# An antibody Fv against thiosulfate sulfurtransferase like domain containing 1

Target, thiosulfate sulfurtransferase like domain containing 1 (residues unprefixed): MADTAQAIISYEELKQLLGSRNIHLFDVRSPEEVGRGKILDSVNIPVDEVEMALKMDPEAFRKKYKVEKPTQQDTNIVFHCQMGMRGAQALTTAQSLGYSRARHFSGGYKEWSDKEGK

Starting Fv (heavy chain H:, light chain L:, each numbered sequentially): VH: EVQLVESGGGVVQPGGSLRLSCAASGFTFSNTLIHWVRQAPGKGLEWVSVIFVRLNIIYYADSVKGRFSISRDDSKNSLYLQMNSLRTEDTALYYCAKNEFKENIKNDYDAIYLEVWGQGTTVTVSS VL: QSVLTQPPSASGTPGQRVTISCSGSSSDMELLAINWYQQLPGTAPKLLIYSNNKRPSGVPDRFSGSKSGTSASLAISGLQSEDEADYYCAAADGDLRTVFGGGTKLTVL

This is the structural model for those sequences.
């Protein structure tokens, strides 16, 4: 199917995209984990909700998550979790639903918080 | 029924190359993580690398990054570890080990454990 | 990166209870799930405990795991001569990595 060699985004690229506000960043951790700390501007969609969320019509998505739903053609859709496994699951789900350009920040909040000193 | 068999070990001089194989049977190869773990003589276990086969997502330990690479042959249910620029500290027994990719993971911290191990293949790097 | 520290050795006599500790940095250890591997002499490691305290099928209930704060423990009750082995704790460590403790050699006297 699609070449997944480009499915991973680095900390440096993620930081650039966040700075330019050119990203849909979805944190697939539990709400409890997000409450203890999150990447600024990330939107929480727990991993077990990802399929439902991406199947919603855009208006329902906007109402629930308070951001615009990404289109399947969007290039800067990024999933992350704490350390990579749930983010990989979310990416698998998104790709099966036609989001072929979605990517994964595999180091997750652990890498982010370590590098940010938080 | 689940088995992993390593092969391709041998003796090589520093700076040399070697390719290890991990042949898998008894499970769906695409829905797994396969790890390489090594053990130097008389020493403990050291994680080397992982591949999540479905997405071809690969990570390496810092000590081997840039020198080792993973490839696969899905028709043979096999992974390969290409080891270049070998150093004496790479001398070890090399295992491959399986970690099932589970649906509906609730916690990343619980998801990584090595359920099935091969018996290992020995790599000796000596001058 | 995370570091898991184990005592290099432990010992006991048959029938006794022995514990093996695994400690890590306080900032990460509370969140980690600790796994334990048994390596009998001359053999490959075998998963003994996962998710802090769960046993795979076939592992006797005299093996148990626990975790409190920054420390995890493997307990072996009713110690038997065949329990003489190296024991490793391990945890996930970002980017799908695994970190292992240094291992504990258990001697059955």
């Amino acid at each position: 199917m699609a070449d997944t060699a480009q499915a991973i985004i680095s900390y440096e690229e993620l930081k650039q995209l966040l700075g330019s506000r050119n990203i849909h960043l979805f944190d697939v951790r539990s709400p409890e984990e997000v409450g203890r700390g999150k990447i600024l501007d990330s939107v929480n969609i727990p991993v077990d909700e990802v399929e439902m969320a991406l199947k919603m019509d855009p208006e329902a998505f906007r109402k629930k998550y308070k951001v615009e739903k990404p289109t399947q053609q969007d290039t800067n859709i990024v999933f992350h979790c704490q350390m990579g496994m749930r983010g990989a699951q979310a990416l698998t789900t998104a790709q099966s639903l036609g989001y072929s350009r979605a990517r994964h920040f595999s180091g997750g909040y652990k890498e982010w918080s370590d590098k940010e000193g938080k | 029924e689940v088995q992993l068999v390593e092969s391709g070990g041998g003796v090589v001089q520093p700076g040399g190359s070697l390719r290890l194989s991990c042949a898998a049977s008894g499970f769906t190869f695409s829905n797994t993580l396969i790890h390489w773990v090594r053990q130097a003589p008389g020493k403990g276990l050291e994680w080397v690398s992982v591949i999540f086969v479905r997405l071809n997502i690969i990570y390496y330990a810092d000590s081997v990054k840039g020198r080792f690479s993973i490839s696969r042959d899905d028709s043979k249910n096999s992974l390969y570890l290409q080891m270049n620029s070998l150093r004496t500290e790479d001398t070890a027994l090399y295992y491959c080990a399986k970690n099932e990719f589970k649906e509906n993971i609730k916690n990343d911290y619980d998801a990584i454990y090595l359920e099935v191990w091969g018996q290992g293949t020995t790599v000796t790097v000596s001058s | 990166q995370s570091v898991l520290t184990q005592p290099p050795s432990a010992s006991g006599t048959p029938g006794q209870r022995v514990t093996i500790s695994c400690s890590g940095s306080s900032s990460d250890m509370e969140l980690l799930a600790i796994n334990w591997y048994q390596q009998l002499p001359g053999t490959a490691p075998k998963l003994l405990i996962y998710s802090n305290n769960k046993r795979p099928s076939g592992v006797p209930d005299r093996f148990s795991g626990s975790k409190s704060g920054t420390s995890a423990s493997l307990a072996i009750s009713g110690l038997q001569s065949e329990d003489e082995a190296d024991y490793y704790c391990a945890a996930a460590d970002g980017d799908l990595r695994t970190v292992f403790g240094g291992g504990t050699k258990l001697t059955v006297l």

Every structure and every effect on binding here is a computed prediction, not a measurement.

## The heavy-chain loops along the target's helix

The first trial puts leucine in place of both H:Phe52, which rests on Ala88 from CDR-H2, and H:Ile105, which lies against Met85 and Arg86 from CDR-H3 and makes a backbone hydrogen bond to Gln89. Think of the pair as a predicted downgrade to binding. The complex cannot be placed reliably, so there are no contacts to explain the loss. The starting design remains the incumbent.

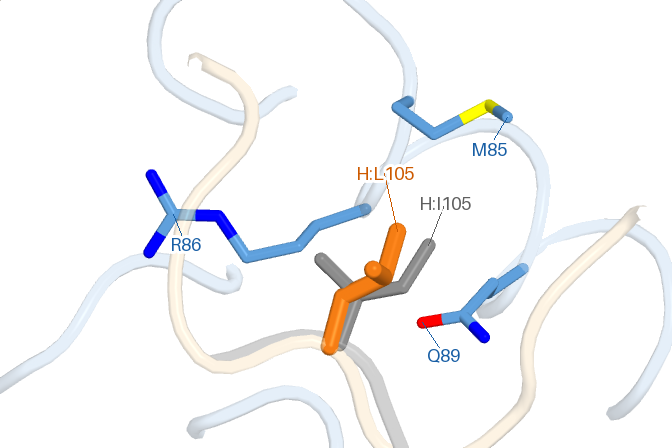
Leucine in place of H:Ile105 near Met85, Arg86 and Gln89, with the old side chain gray, the new one orange and the target's residues blue. The close-ups each come from a single predicted structure, whose polar contacts are dashed; the description keeps to bonds found in a majority of the models.

Next come glycine in place of H:Leu55, a CDR-H2 residue covering Ala88 and Leu91, and valine in place of H:Asn107, which grazes Arg86 from CDR-H3. These mutations may render the binder far less potent than the incumbent, by prediction, and are dropped. Again no dependable pose emerges, though glycine plausibly leaves a hydrophobic patch bare and loosens the loop.

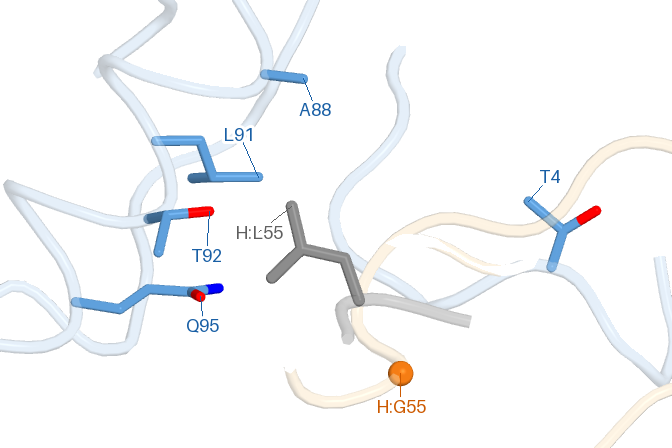
Glycine in place of H:Leu55, with Ala88, Leu91, Thr92 and Gln95.

## CDR-L3 and the surrounding loops

In CDR-L3, isoleucine goes in place of L:Gly94, which only brushes Met83 and Lys110, and phenylalanine in place of L:Leu96, which sits on Gly84 and Met85. Computed for this pair: much tighter binding, making it the incumbent. L:Ile94 nestles against Met83, Gly107 and Lys110, while L:Phe96 keeps the leucine's partners and also reaches Ala88 and His104. Both probably bury surface that the smaller residues leave open, but their shares cannot be separated.

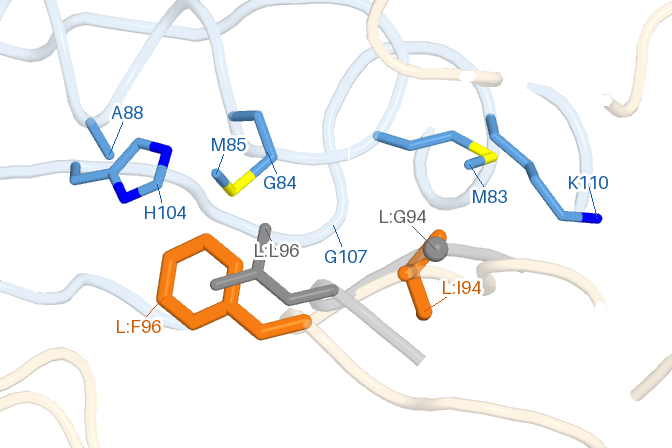
Phenylalanine in place of L:Leu96 and isoleucine in place of L:Gly94, with Met83, Gly84, Met85, Ala88, His104, Gly107 and Lys110.

The next trial has arginine in place of L:Leu31, a CDR-L1 residue with no stable target contact, and glycine in place of L:Asp93, now only lightly touching Met83 and Lys110. Think of this as a modelled downgrade, so the incumbent stays. L:Arg31 lands near the target's Arg36, and L:Gly93 merely skims Met83. Repulsion between the arginines, or removal of an acid near Lys110, could be responsible.

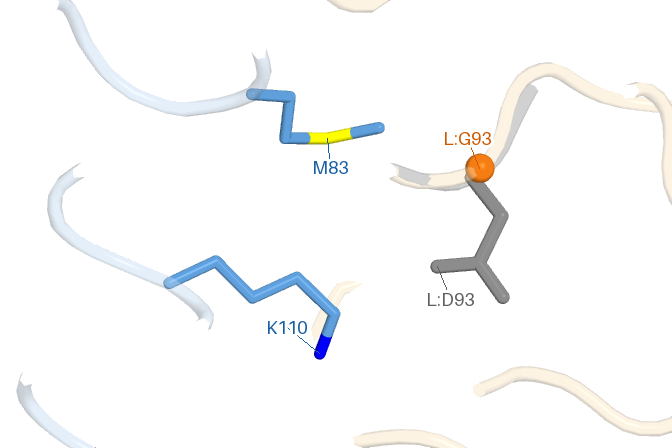
Glycine in place of L:Asp93, with Met83 and Lys110.

Leucine in place of H:Ile112, a CDR-H3 contact of Met85, is paired with histidine in place of L:Phe96, which spans Gly84, Met85, Ala88 and His104. The pair is predicted to leave the binder far less potent and is discarded. With no trustworthy pose, the cause is uncertain, but a polar imidazole may suit this largely nonpolar patch poorly.

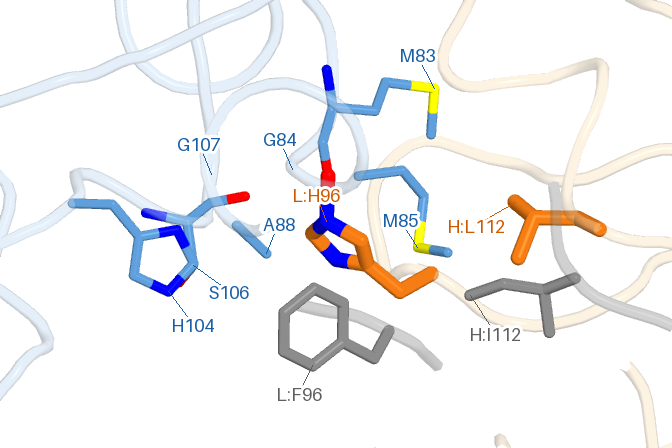
Histidine in place of L:Phe96 and leucine in place of H:Ile112, with Gly84, Met85, Ala88 and His104.

Proline now goes in place of L:Ala92, at the fringe of Met83, and histidine in place of L:Asp95, which hydrogen-bonds to Ser106 and the Gly107 backbone but lies close to Glu111. Computed for these mutations: tighter binding, and both enter the incumbent. L:Pro92 still just grazes Met83. L:His95 keeps the Ser106 bond and gives up the one to Gly107. Relief of the repulsion between acids likely outweighs that loss, and proline may also stiffen the loop.

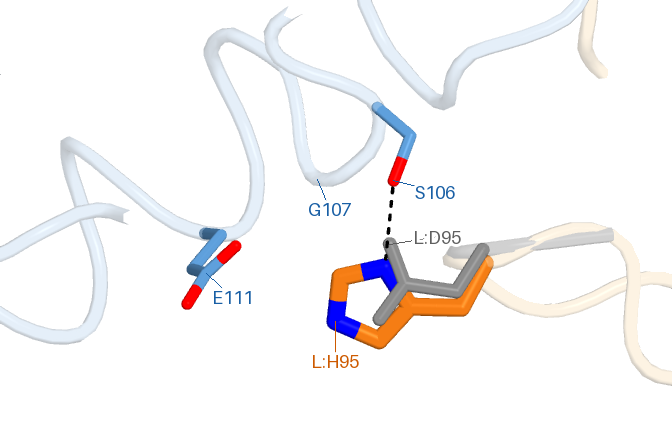
Histidine in place of L:Asp95, with Ser106, Gly107 and Glu111.

The following trial combines glycine in place of H:Glu103, in faint contact with Gln89 from CDR-H3, and lysine in place of L:His95, the partner of Ser106. Think of it as a predicted upgrade, and as the new incumbent. H:Gly103 makes a backbone hydrogen bond to Gln89. L:Lys95 forms a salt bridge with Glu111, lies along Ser106 and Gly107, and bonds backbone to backbone with Met83 and Ser106. In CDR-H2, H:Tyr59 gains contact with Ile8. The progression from acid to histidine to lysine suggests that charge complementarity with Glu111 matters, although the glycine may contribute too.

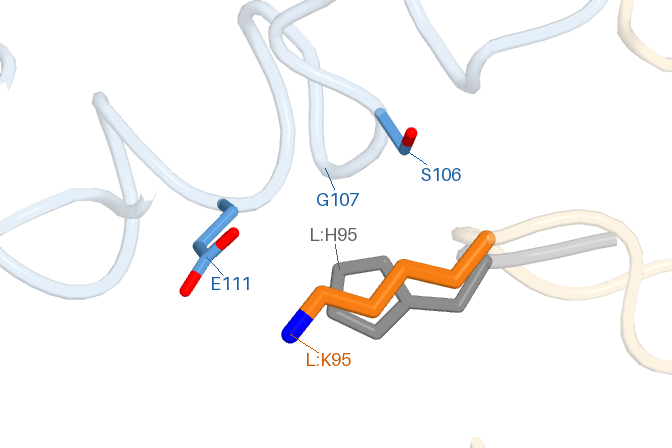
Lysine in place of L:His95, with Ser106, Gly107 and Glu111.

Leucine is then tried in place of L:Ile94, which contacts Met83, Gly107 and Lys110, with phenylalanine in place of L:Lys95, the bridge to Glu111. In the prediction, this renders the binder far less potent, and the incumbent holds. L:Leu94 retains the isoleucine's partners and adds Glu111, but L:Phe95 only rests on Gly107. The missing salt bridge and backbone bonds are the likelier cause.

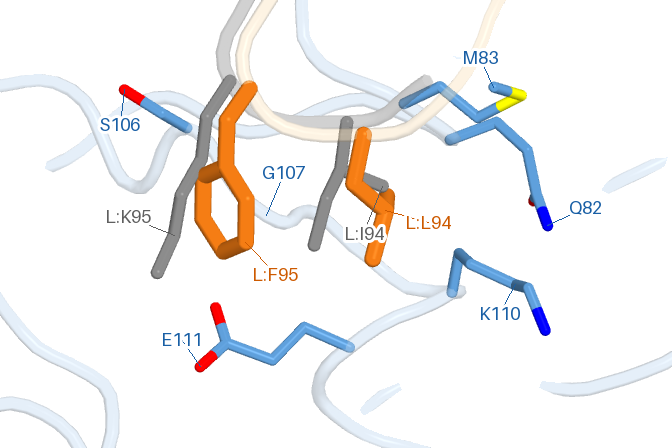
Leucine in place of L:Ile94 and phenylalanine in place of L:Lys95, with Met83, Ser106, Gly107, Lys110 and Glu111.

## CDR-H3 around Met85 and Arg86

Tyrosine goes in place of H:Phe101, which leans on Met85 and Gln89, and glutamine in place of H:Asn107, on the edge of Arg86. Computed for the pair: much weaker binding, so neither is kept. H:Tyr101 holds Met85 but loses Gln89, and H:Gln107 only brushes Glu33 and Arg86. Further off, L:Lys95 loses its backbone bond to Ser106, and L:Asp28 of CDR-L1 ends up near the like-charged Asp114. The added hydroxyl or the longer amide may nudge the whole Fv out of register.

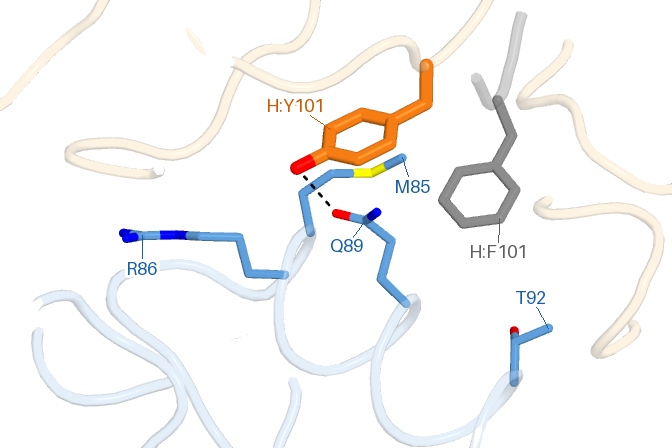
Tyrosine in place of H:Phe101, with Met85, Arg86, Gln89 and Thr92.

H:Asp108 forms a salt bridge with Arg86, hydrogen-bonds to the backbone of Gln82, Met83 and Arg86, and fits against Cys81. This trial puts serine in its place, with leucine in place of L:Phe96 on the Gly84–Met85 patch. Think of these as a large predicted downgrade, leaving the incumbent unchanged. The pose shifts: H:Ser108 only skims Ser30, Glu33 and Arg86, and L:Leu96 keeps just Met85. H:Asp110 moves onto the Met83 and Gly84 backbone, while H:Leu55, H:Tyr59 and H:Ile105 lose contacts. The starting design holds its pose with L:Leu96, which points to the lost carboxylate as the cause of the shift.

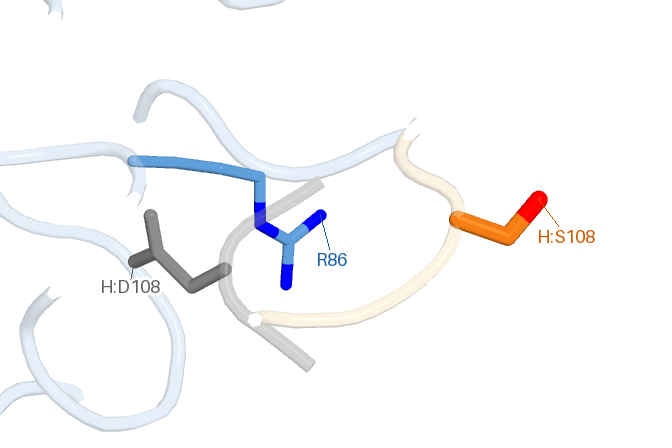
Serine in place of H:Asp108 near Arg86, with the old binder laid onto the new pose.

Next, asparagine goes in place of H:Ile58, whose CDR-H2 backbone bonds to Gln6, and methionine in place of H:Ile105, which contacts Met85, Arg86 and Gln89. The modelled binder is less potent than the incumbent and is set aside. H:Asn58 barely reaches Gln6, and H:Met105 keeps Met85 and Gln89 but lets go of Arg86. H:Phe101 gains Ala88, while L:Asp28 stops packing against Lys110. Isoleucine's rigid, branched shape may help position both loops.

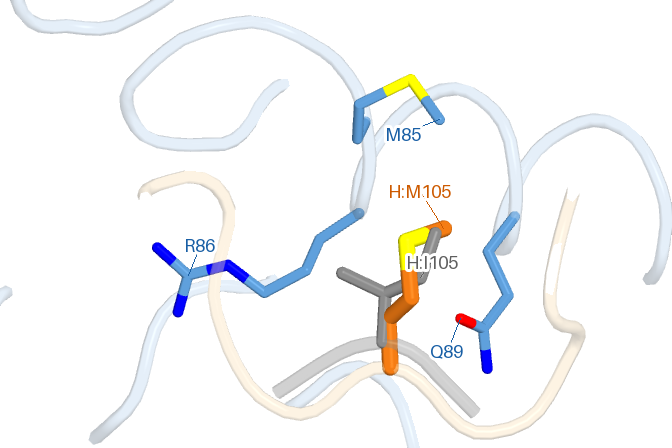
Methionine in place of H:Ile105, with Met85, Arg86 and Gln89.

Lysine in place of H:Asn104, a marginal neighbour of Asp48 and Gln89, comes with glycine in place of L:Ile94, which lies on Met83, Gly107 and Lys110. Computed for this combination: weaker binding, and it is not adopted. H:Lys104 only grazes Gln89, and L:Gly94 only Met83. Also gone are H:Tyr59's contact with Ile8, L:Asp28's packing against Lys110 and L:Lys95's backbone bond to Ser106. This suggests that the isoleucine braces its neighbours as well as filling space.

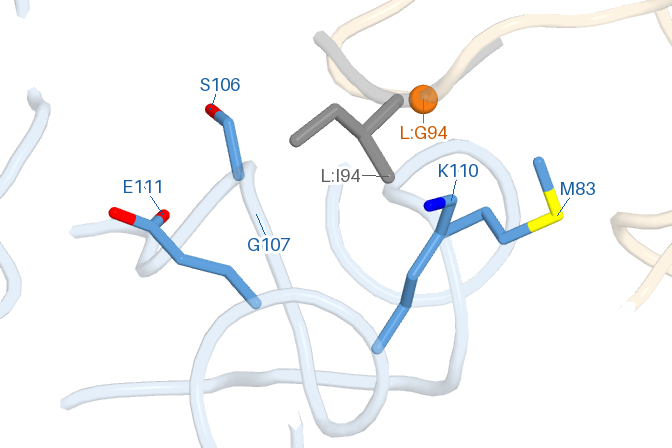
Glycine in place of L:Ile94, with Met83, Gly107 and Lys110.

Aspartate is tried in place of H:Ile58, the backbone partner of Gln6, with proline in place of H:Tyr109, which covers Gln82 and Met83. Think of this as a steep downgrade in predicted binding, so the incumbent stays. H:Asp58 has no lasting contact, and H:Pro109 scarcely meets Arg86. H:Asp110 moves onto Met83 and the Met85 backbone, while H:Tyr59 slips off Ile8 and Ser106, and H:Ile105 off Met85. Proline removes the aromatic ring and probably distorts the backbone beside H:Asp108.

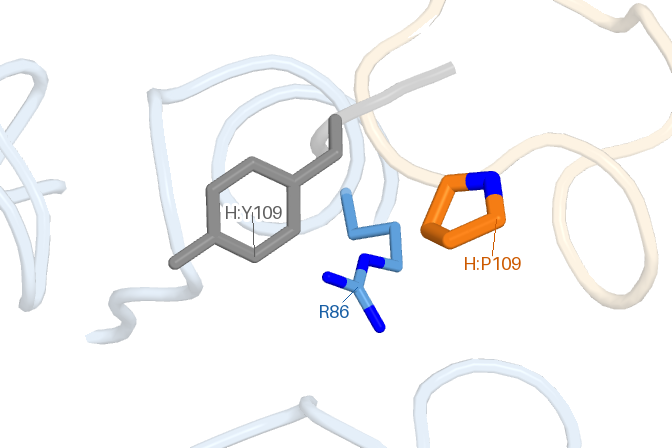
Proline in place of H:Tyr109 near Arg86, with the old binder laid onto the new pose.

## Side chains around Ala88

This trial has proline in place of H:Phe101, on Met85 and Gln89, and aspartate in place of L:Phe96, on Gly84, Met85, Ala88 and His104. Together they are expected to render the binder far less potent, and both are dropped. No reliable pose is available for inspection. Stripping both rings from Met85 and bringing a charge to a nonpolar patch would plausibly be costly.

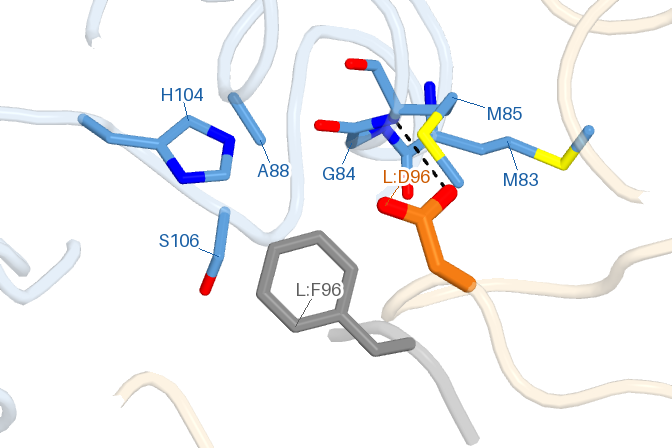
Aspartate in place of L:Phe96, with Gly84, Met85, Ala88 and His104.

Tyrosine goes in place of both H:Leu55, on Ala88 and Leu91, and L:Ile94, on Met83, Gly107 and Lys110. Computed for the two tyrosines: much weaker binding, so the incumbent stands. H:Tyr55 keeps Leu91 and hydrogen-bonds to Thr92 but leaves Ala88, and L:Tyr94 adds Glu111 to the isoleucine's partners. Meanwhile H:Arg54 comes off Thr92, L:Asp28 stops packing against Lys110, and L:Lys95 loses its backbone bond to Ser106. The bulky rings seem to win contacts by displacing their neighbours.

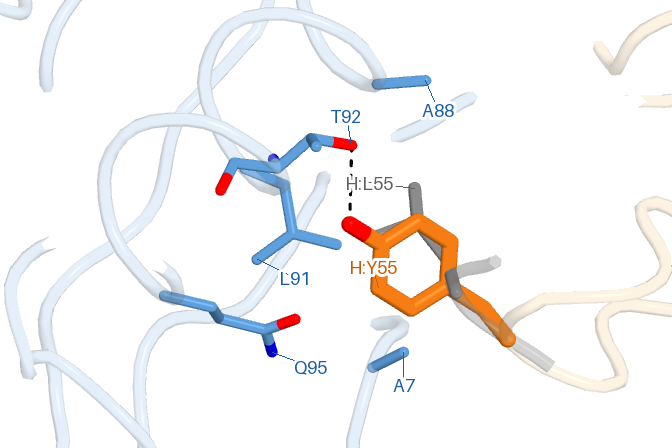
Tyrosine in place of H:Leu55, with Ala88, Leu91 and Thr92.

## What the target wants from a binder

The best design overall carries H:Gly103, L:Pro92, L:Ile94, L:Lys95 and L:Phe96. It has a confidently modelled interface and is predicted to bind far better than the starting Fv.

Its sequence: VH: EVQLVESGGGVVQPGGSLRLSCAASGFTFSNTLIHWVRQAPGKGLEWVSVIFVRLNIIYYADSVKGRFSISRDDSKNSLYLQMNSLRTEDTALYYCAKNEFKGNIKNDYDAIYLEVWGQGTTVTVSS VL: QSVLTQPPSASGTPGQRVTISCSGSSSDMELLAINWYQQLPGTAPKLLIYSNNKRPSGVPDRFSGSKSGTSASLAISGLQSEDEADYYCAAPDIKFRTVFGGGTKLTVL

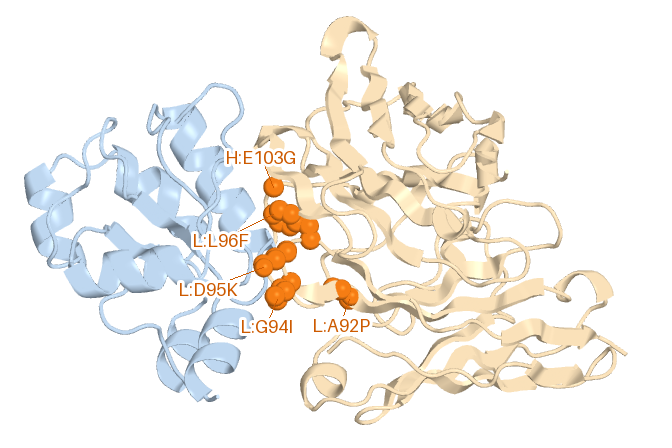
The whole final complex, with the target pale blue, the binder pale orange and the side chains that differ from the start as orange spheres.

Because the mutations come in pairs, preferences at single positions are inferences. The predictions favor hydrophobic cover over Met83, Met85 and Ala88: phenylalanine at L:96 and H:101, isoleucine at L:94 and H:105, and tyrosine at H:109. CDR-H2 extends that cover to Leu91 with H:Leu55, and meets Ile8 and Ser106 with H:Tyr59. Charge is favored where it has a partner, with H:Asp108 engaging Arg86 and the adjoining loop backbone, L:Lys95 facing Glu111, and L:Asp28 facing Lys110.

The predictions disfavor like charges near Glu111 or Arg36, polar residues at L:96, and proline at H:101 or H:109. At H:55 and L:94 they favor a medium-sized aliphatic side chain over either glycine or tyrosine, since added contacts appear to help only when the surrounding ones survive.